# Reading a minibinder interface, mutation by mutation

Our target is a single-strand binding family protein from Mogibacterium, or possibly one domain of it. The site lies mostly on its strands, which present a mix of aromatic, aliphatic, polar and charged side chains.

The target sequence: MNISSKQEARVFDVKKAENRKNTVSARISTYEGKTKDEKAKYSSWNAAFVGDAYDKATELENKDKIILTNAKVENNYDKEKEKLYLNVTIFDFELLGEDE

Our starting minibinder, 81 residues long: NEEVLIVAEDFFQMIYDAFSGFSPKTRAKIEAAKERKFAEFKRIVAANAGEPDDDPLYDAAFALFDELVDEAVRIVRENES

Co-folded model of the target and the binder:
Amino acid sequence: MNISSKQEARVFDVKKAENRKNTVSARISTYEGKTKDEKAKYSSWNAAFVGDAYDKATELENKDKIILTNAKVENNYDKEKEKLYLNVTIFDFELLGEDE
Amino acid sequence: NEEVLIVAEDFFQMIYDAFSGFSPKTRAKIEAAKERKFAEFKRIVAANAGEPDDDPLYDAAFALFDELVDEAVRIVRENES
């Protein structure tokens, strides 16, 4: 699935990836809207900021809010490899300000 | 600390949901693991009541998230082979 519209997210544990060049890794929480009871809902993903997004992502701090504008989403459990893929590859995003 | 509890509970539920399509016994074991991880997280939140910085709580939530993923993989391996 590709994100080609605005998706709100918050970043955590932002750091340069140990095993990938020109990649910032992070944990992100995506805002999924509210339940019937007006409770916020969130999803968790392993994120990689690549290409042009890498350059912008080097300035990110924990808890920064962003809008994903171009990203690829992977949500799959591969039984043969015994690996859960909850990954978002981010090609572009916008940083939201603190006064939002 | 209510926001961090909501976030962590949703994260752990997402792991349970990601392991769909397995037997009811396997699903029940993963659900029990999820409940134990969230109970542990609630204890961590309570132990940090009154602390102004909640970065350690998010760190703990992600650590427990990773542990739950590993445990869920083991449960599937043990019950679906």

The binder meets the site mainly through helices 1 and 3. We build each variant on the best design so far, the reference, and compare the two. Every structure and every outcome here is computed, with nothing measured at the bench.

## D66Y

We begin with D66Y and its predicted consequence for complex formation: a large loss. In the reference, Asp66 on helix 3 forms a salt bridge with the target's Arg27. With tyrosine, the binder has no reliable placement, plausibly because a bulky neutral ring cannot replace that charge pair. Asp66 stays.

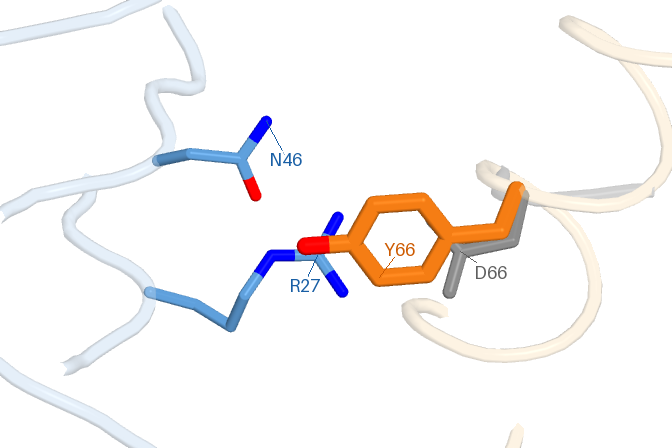
D66Y laid onto the reference pose near target Arg27 and Asn46, with the old side chain gray, the new one orange and target residues blue. The close-ups each come from a single predicted structure, whose polar contacts are dashed; the description keeps to bonds found in a majority of the models.

## D10E

The modelled consequence of D10E is greatly weakened binding. Asp10, on helix 1, rests against the target's Lys41, pairs with its charge and hydrogen-bonds to the backbone of target Tyr42. Glutamate keeps the charge, yet no convincing complex emerges. Its extra methylene may be too much so near the target backbone, and we keep the reference.

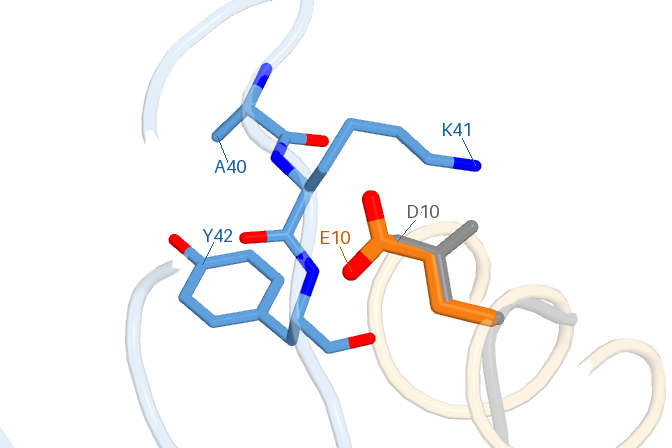
D10E laid onto the reference pose, beside target Ala40, Lys41 and Tyr42.

## D55N

The D55N variant is predicted to be a worse binder than the reference. Asp55, on helix 3, makes a salt bridge with the target's Lys63, which a neutral amide cannot do. But the variant's pose is uncertain, so we cannot tell whether the missing charge is responsible. We set it aside.

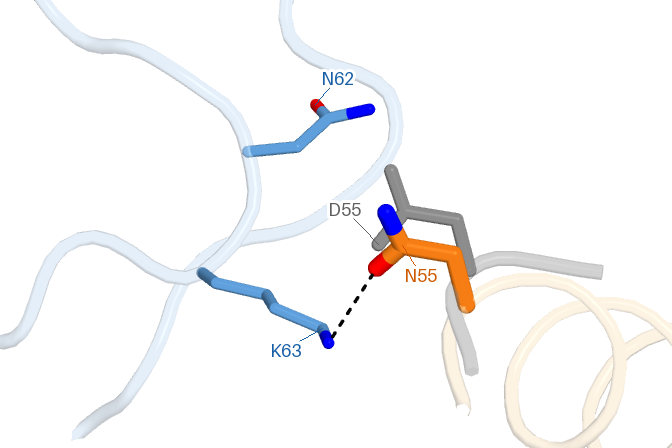
D55N with target Asn62 and Lys63.

## V7M

Consider V7M, which greatly improves computed binding. At this helix 1 position, both side chains lie against the target's Tyr42, but the longer, flexible methionine probably fits the ring more closely. The binder's Phe11 now reaches that tyrosine too, and its Glu3 hydrogen-bonds to it, giving up a salt bridge with target Arg10. This becomes our reference.

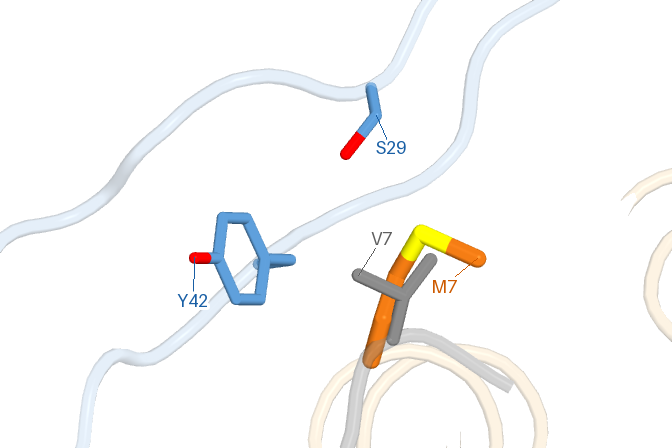
V7M with target Ser29 and Tyr42.

## F19Y

Next is the binder carrying F19Y, which underperforms the reference in predicted binding. This loop residue still leans on the target's Tyr77, and its new hydroxyl bonds to the target backbone at Glu82 and Leu84. Elsewhere, the binder gains contact with target Arg10 and Lys83, but its Met14, Phe65 and Val69 lose target Trp45, Leu86 and Leu84, respectively. Perhaps the rearrangement costs more than it returns. Phe19 stays.

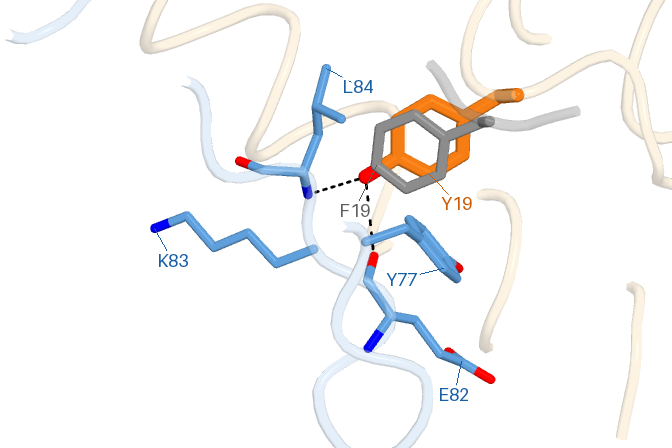
F19Y with target Tyr77, Glu82, Lys83 and Leu84.

## M14Q

If the binder undergoes M14Q, the complex is expected to form more readily. Met14, on helix 1, touches the target's Ser43, Ser44, Trp45 and Leu86. Glutamine keeps only the serines, but adds a hydrogen bond to the backbone of Ser44. An amide seems to suit this polar stretch of strand, and we carry Gln14 forward.

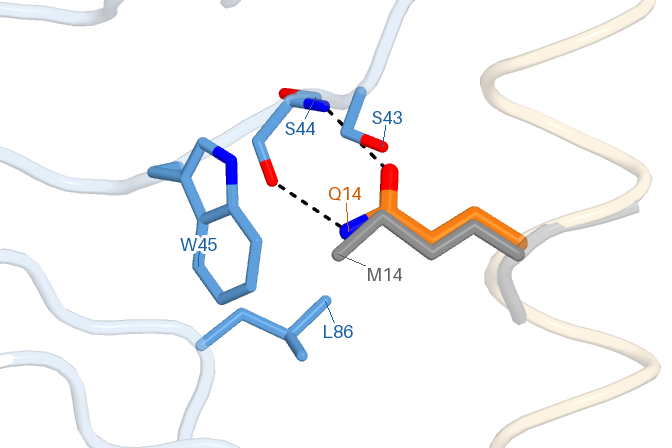
M14Q with target Ser43, Ser44, Trp45 and Leu86.

## F11R

Now F11R, and its computed effect on complex formation: a large loss. From helix 1, Phe11 spreads across the target's Ser29, Tyr42, Ser43 and Ser44. With arginine, no dependable pose appears. The likely difficulty is trading a flat ring for a charge that is costly to bury, so we retain phenylalanine.

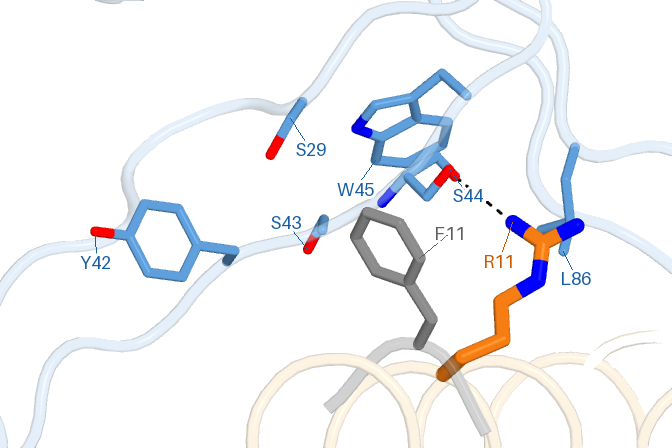
F11R among target residues including Ser29, Tyr42, Ser43 and Ser44.

## I6Y and F22D

The predicted result of I6Y with F22D is much weaker binding. Ile6, on helix 1, contacts the target's Lys39 and Tyr42, while Phe22, in a binder loop, contacts target Tyr77 and Lys79. The variant cannot be placed with confidence. Tyrosine may crowd the first patch, or aspartate may strip packing from the second, but we cannot separate the effects. Neither mutation is kept.

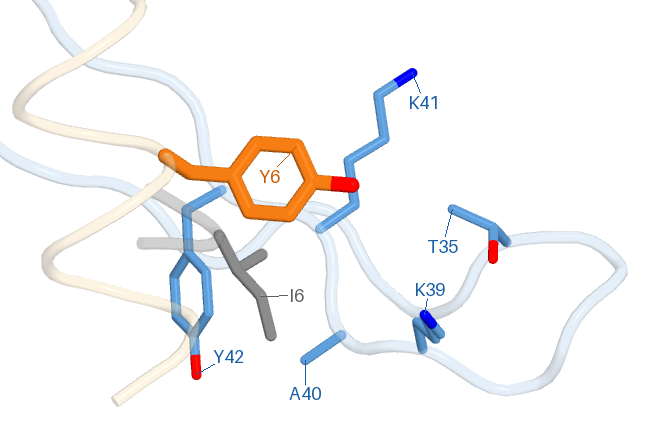
I6Y near target residues including Lys39, Ala40 and Tyr42.

## D10S and D59L

The variant combining D10S and D59L is modelled as a better binder than the reference. On helix 1, Ser10 gives up the salt bridge to target Lys41 but keeps the packing and the hydrogen bond to the backbone of target Tyr42. Recalling D10E, we might infer that a short side chain matters more here than charge.

On helix 3, Asp59 has no lasting target contact, and leucine only grazes the target's Asp13, possibly easing repulsion between acids. Meanwhile, binder Ile6 picks up target Ala40, and binder Glu3 loses its hydrogen bond to target Tyr42. We cannot credit either mutation alone, and both enter the reference.

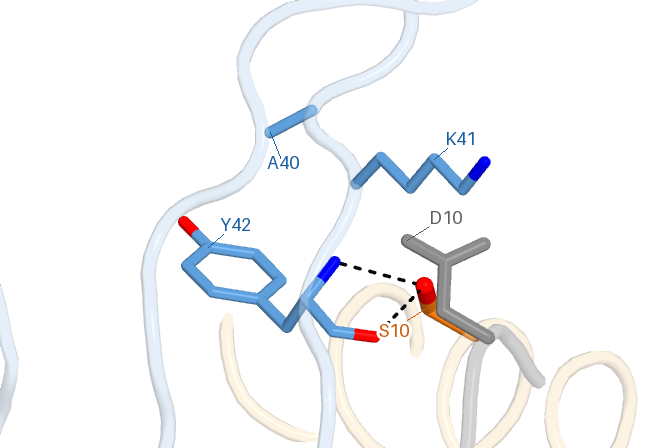
D10S with target Ala40, Lys41 and Tyr42.

## E3N

Take E3N, which leaves predicted binding about where it is. In the current reference, Glu3 on helix 1 pairs with the target's Arg10, whereas asparagine finds no steady partner. That bridge apparently adds little, as is common for charge pairs exposed to water. The reference stands.

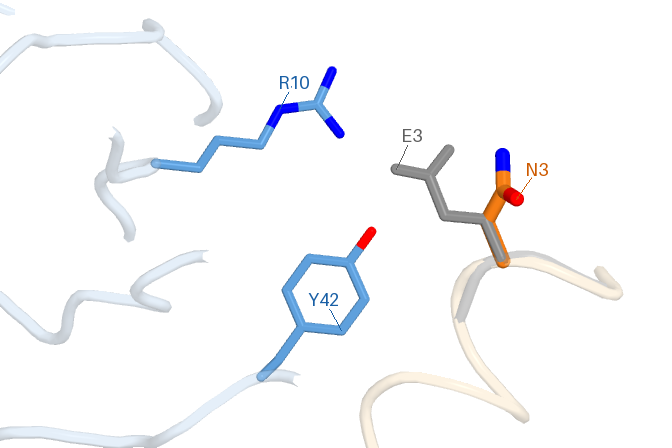
E3N with target Arg10 and Tyr42.

## V69L

The binder carrying V69L roughly matches the reference in computed binding. Either side chain reaches from helix 3 to the target's Leu84, so there seems to be room for an extra carbon. Binder Phe19 and Phe62 gain contacts with target Leu84 and Ile28, respectively, without evident benefit. We stay with valine.

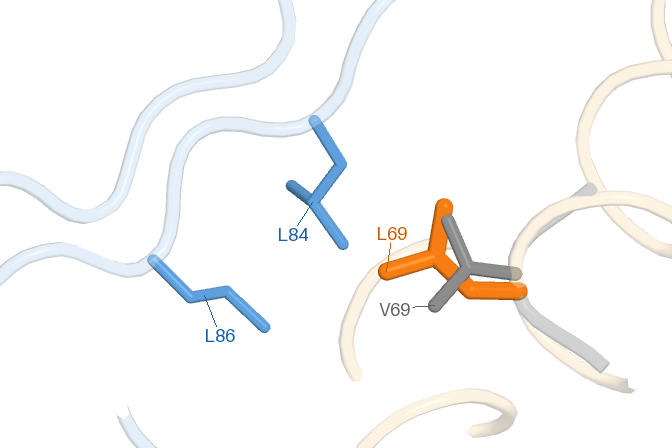
V69L with target Leu84 and Leu86.

## D55T

With D55T, the complex is predicted to form more readily. Asp55 hydrogen-bonds to the target's Asn62 and pairs with its Lys63, while threonine simply nestles against Asn62. Further along helix 3, Tyr58 exchanges contact with target Lys63 for a hydrogen bond to target Arg10, Leu59 meets target Phe12, and Phe62 meets target Ile28.

Asparagine and threonine both remove the charge, with opposite outcomes, though in different references. Threonine's compact, branched shape may help the helix settle. We adopt it.

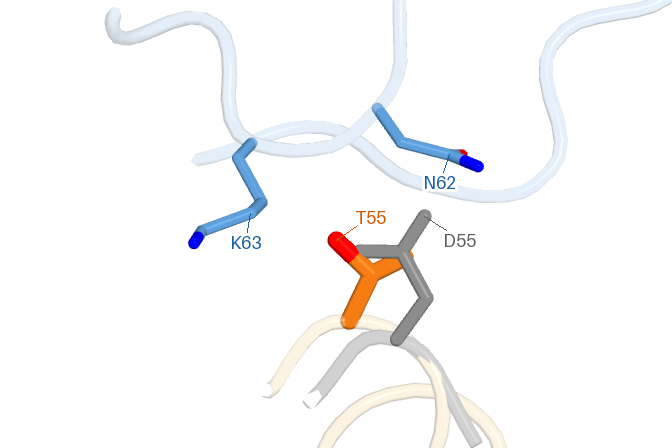
D55T with target Asn62 and Lys63.

## R77Y

For R77Y, the modelled consequence for complex formation is a large loss. The binder's Arg77, late in helix 3, forms a salt bridge with target Glu82, which tyrosine hardly reaches. New contacts appear with target Lys63 and Ser29, but binder Ile6, Ala18 and Phe19 lose packing against the target. The bridge may help hold the whole binder in position, and arginine stays.

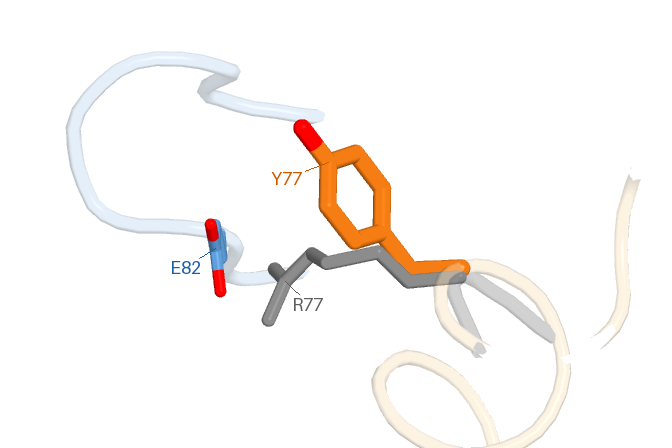
R77Y near target Glu82, with the old binder laid onto the new pose.

## F62E

The expected effect of F62E is sharply weakened binding. Phe62, on helix 3, sits among the target's Phe12, Arg27, Ile28 and Ser44. Glutamate makes a salt bridge to Arg27 and a hydrogen bond to Ser44, but abandons the hydrophobic partners, and binder Leu59 also loses target Phe12. The polar bonds apparently cannot repay that packing. We keep the ring.

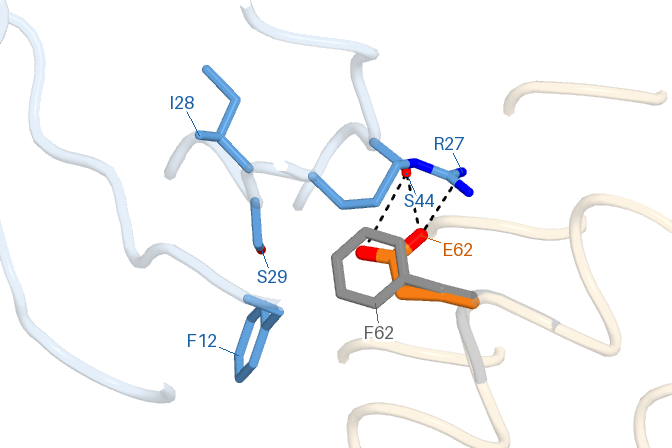
F62E with target Phe12, Arg27, Ile28, Ser29 and Ser44.

## E3D

The E3D variant is predicted to bind about as well as the reference. Aspartate keeps the negative charge on helix 1, but the shorter side chain no longer bridges to the target's Arg10. As with E3N, that interaction looks dispensable. Glu3 remains.

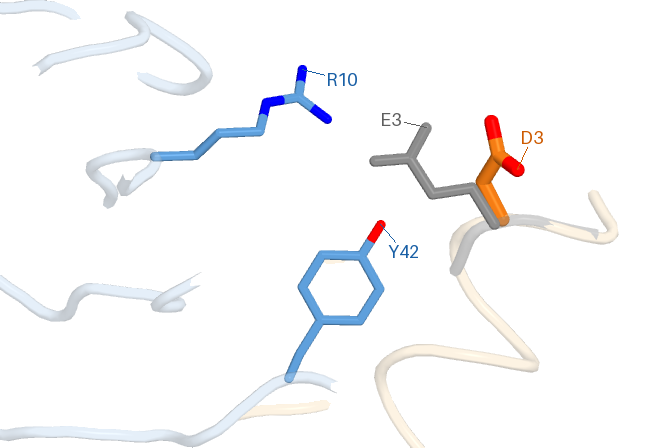
E3D with target Arg10 and Tyr42.

## F65N

Consider F65N, which leaves modelled binding largely alone. Phe65, on helix 3, lies against the target's Ser44 and Leu86, while asparagine merely brushes the serine. The contacts do not explain why losing this ring costs so little. The reference is unchanged.

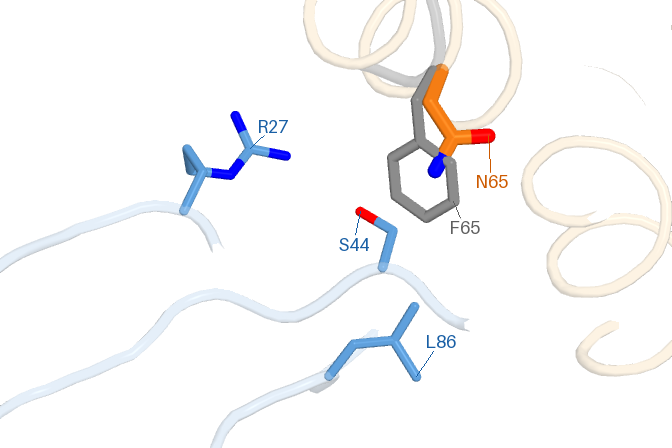
F65N with target Arg27, Ser44 and Leu86.

## M7E

The binder carrying M7E falls short of the reference in predicted binding. Like methionine, glutamate reaches from helix 1 to the target's Tyr42, and it adds a hydrogen bond to target Ser29. However, binder Ser10, Leu59 and Phe62 lose contact with target Lys41, Phe12 and Ile28, respectively. Taken with valine, this suggests that the position needs both length and nonpolar character. Met7 stays.

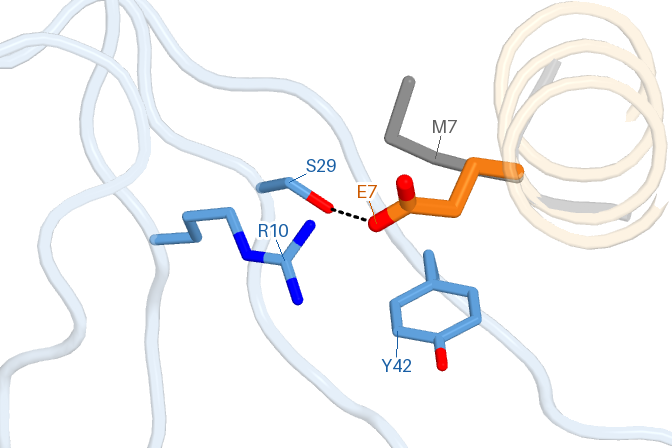
M7E with target Arg10, Ser29 and Tyr42.

## V7M, D10S, M14Q, D55T and D59L together

Our best design carries these five mutations. It is predicted to bind far better than the start, and its interface is modelled with confidence.

Its sequence: NEEVLIMAESFFQQIYDAFSGFSPKTRAKIEAAKERKFAEFKRIVAANAGEPDDTPLYLAAFALFDELVDEAVRIVRENES

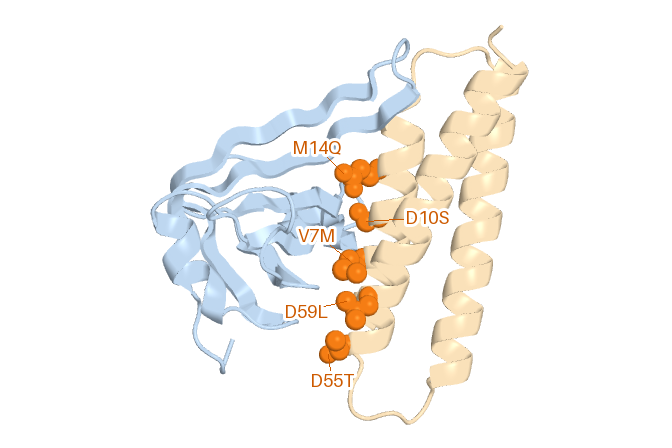
The whole final complex, with the target pale blue, the binder pale orange and the side chains that differ from the start as orange spheres.

So what does this target want from a binder? On helix 1, the predictions favor nonpolar packing around the target's Tyr42, with methionine at position 7 and phenylalanine at 11. Beside these, they favor hydrogen bonds to the target backbone, from a short polar residue at 10 and glutamine at 14. The binder's Ile6 and Phe22 look worth keeping, although we see them changed only as a pair, and its position 19 prefers phenylalanine to tyrosine.

On helix 3, the predictions favor threonine at 55 and an aromatic ring at 62, against the target's Phe12 and Ile28. Binder Leu59 joins that patch, though its own contribution is not isolated. They also favor an acid at 66 facing target Arg27, and arginine at 77 facing target Glu82. Binder positions 3, 65 and 69 tolerate the substitutions we have seen.

The predictions argue against putting charges at binder positions 7, 11 and 62, lengthening the side chain at 10, or replacing the charged residues at 66 and 77 with tyrosine. And as F19Y, F62E and M7E suggest, a new hydrogen bond is no promise of better computed binding when the surrounding packing gives way.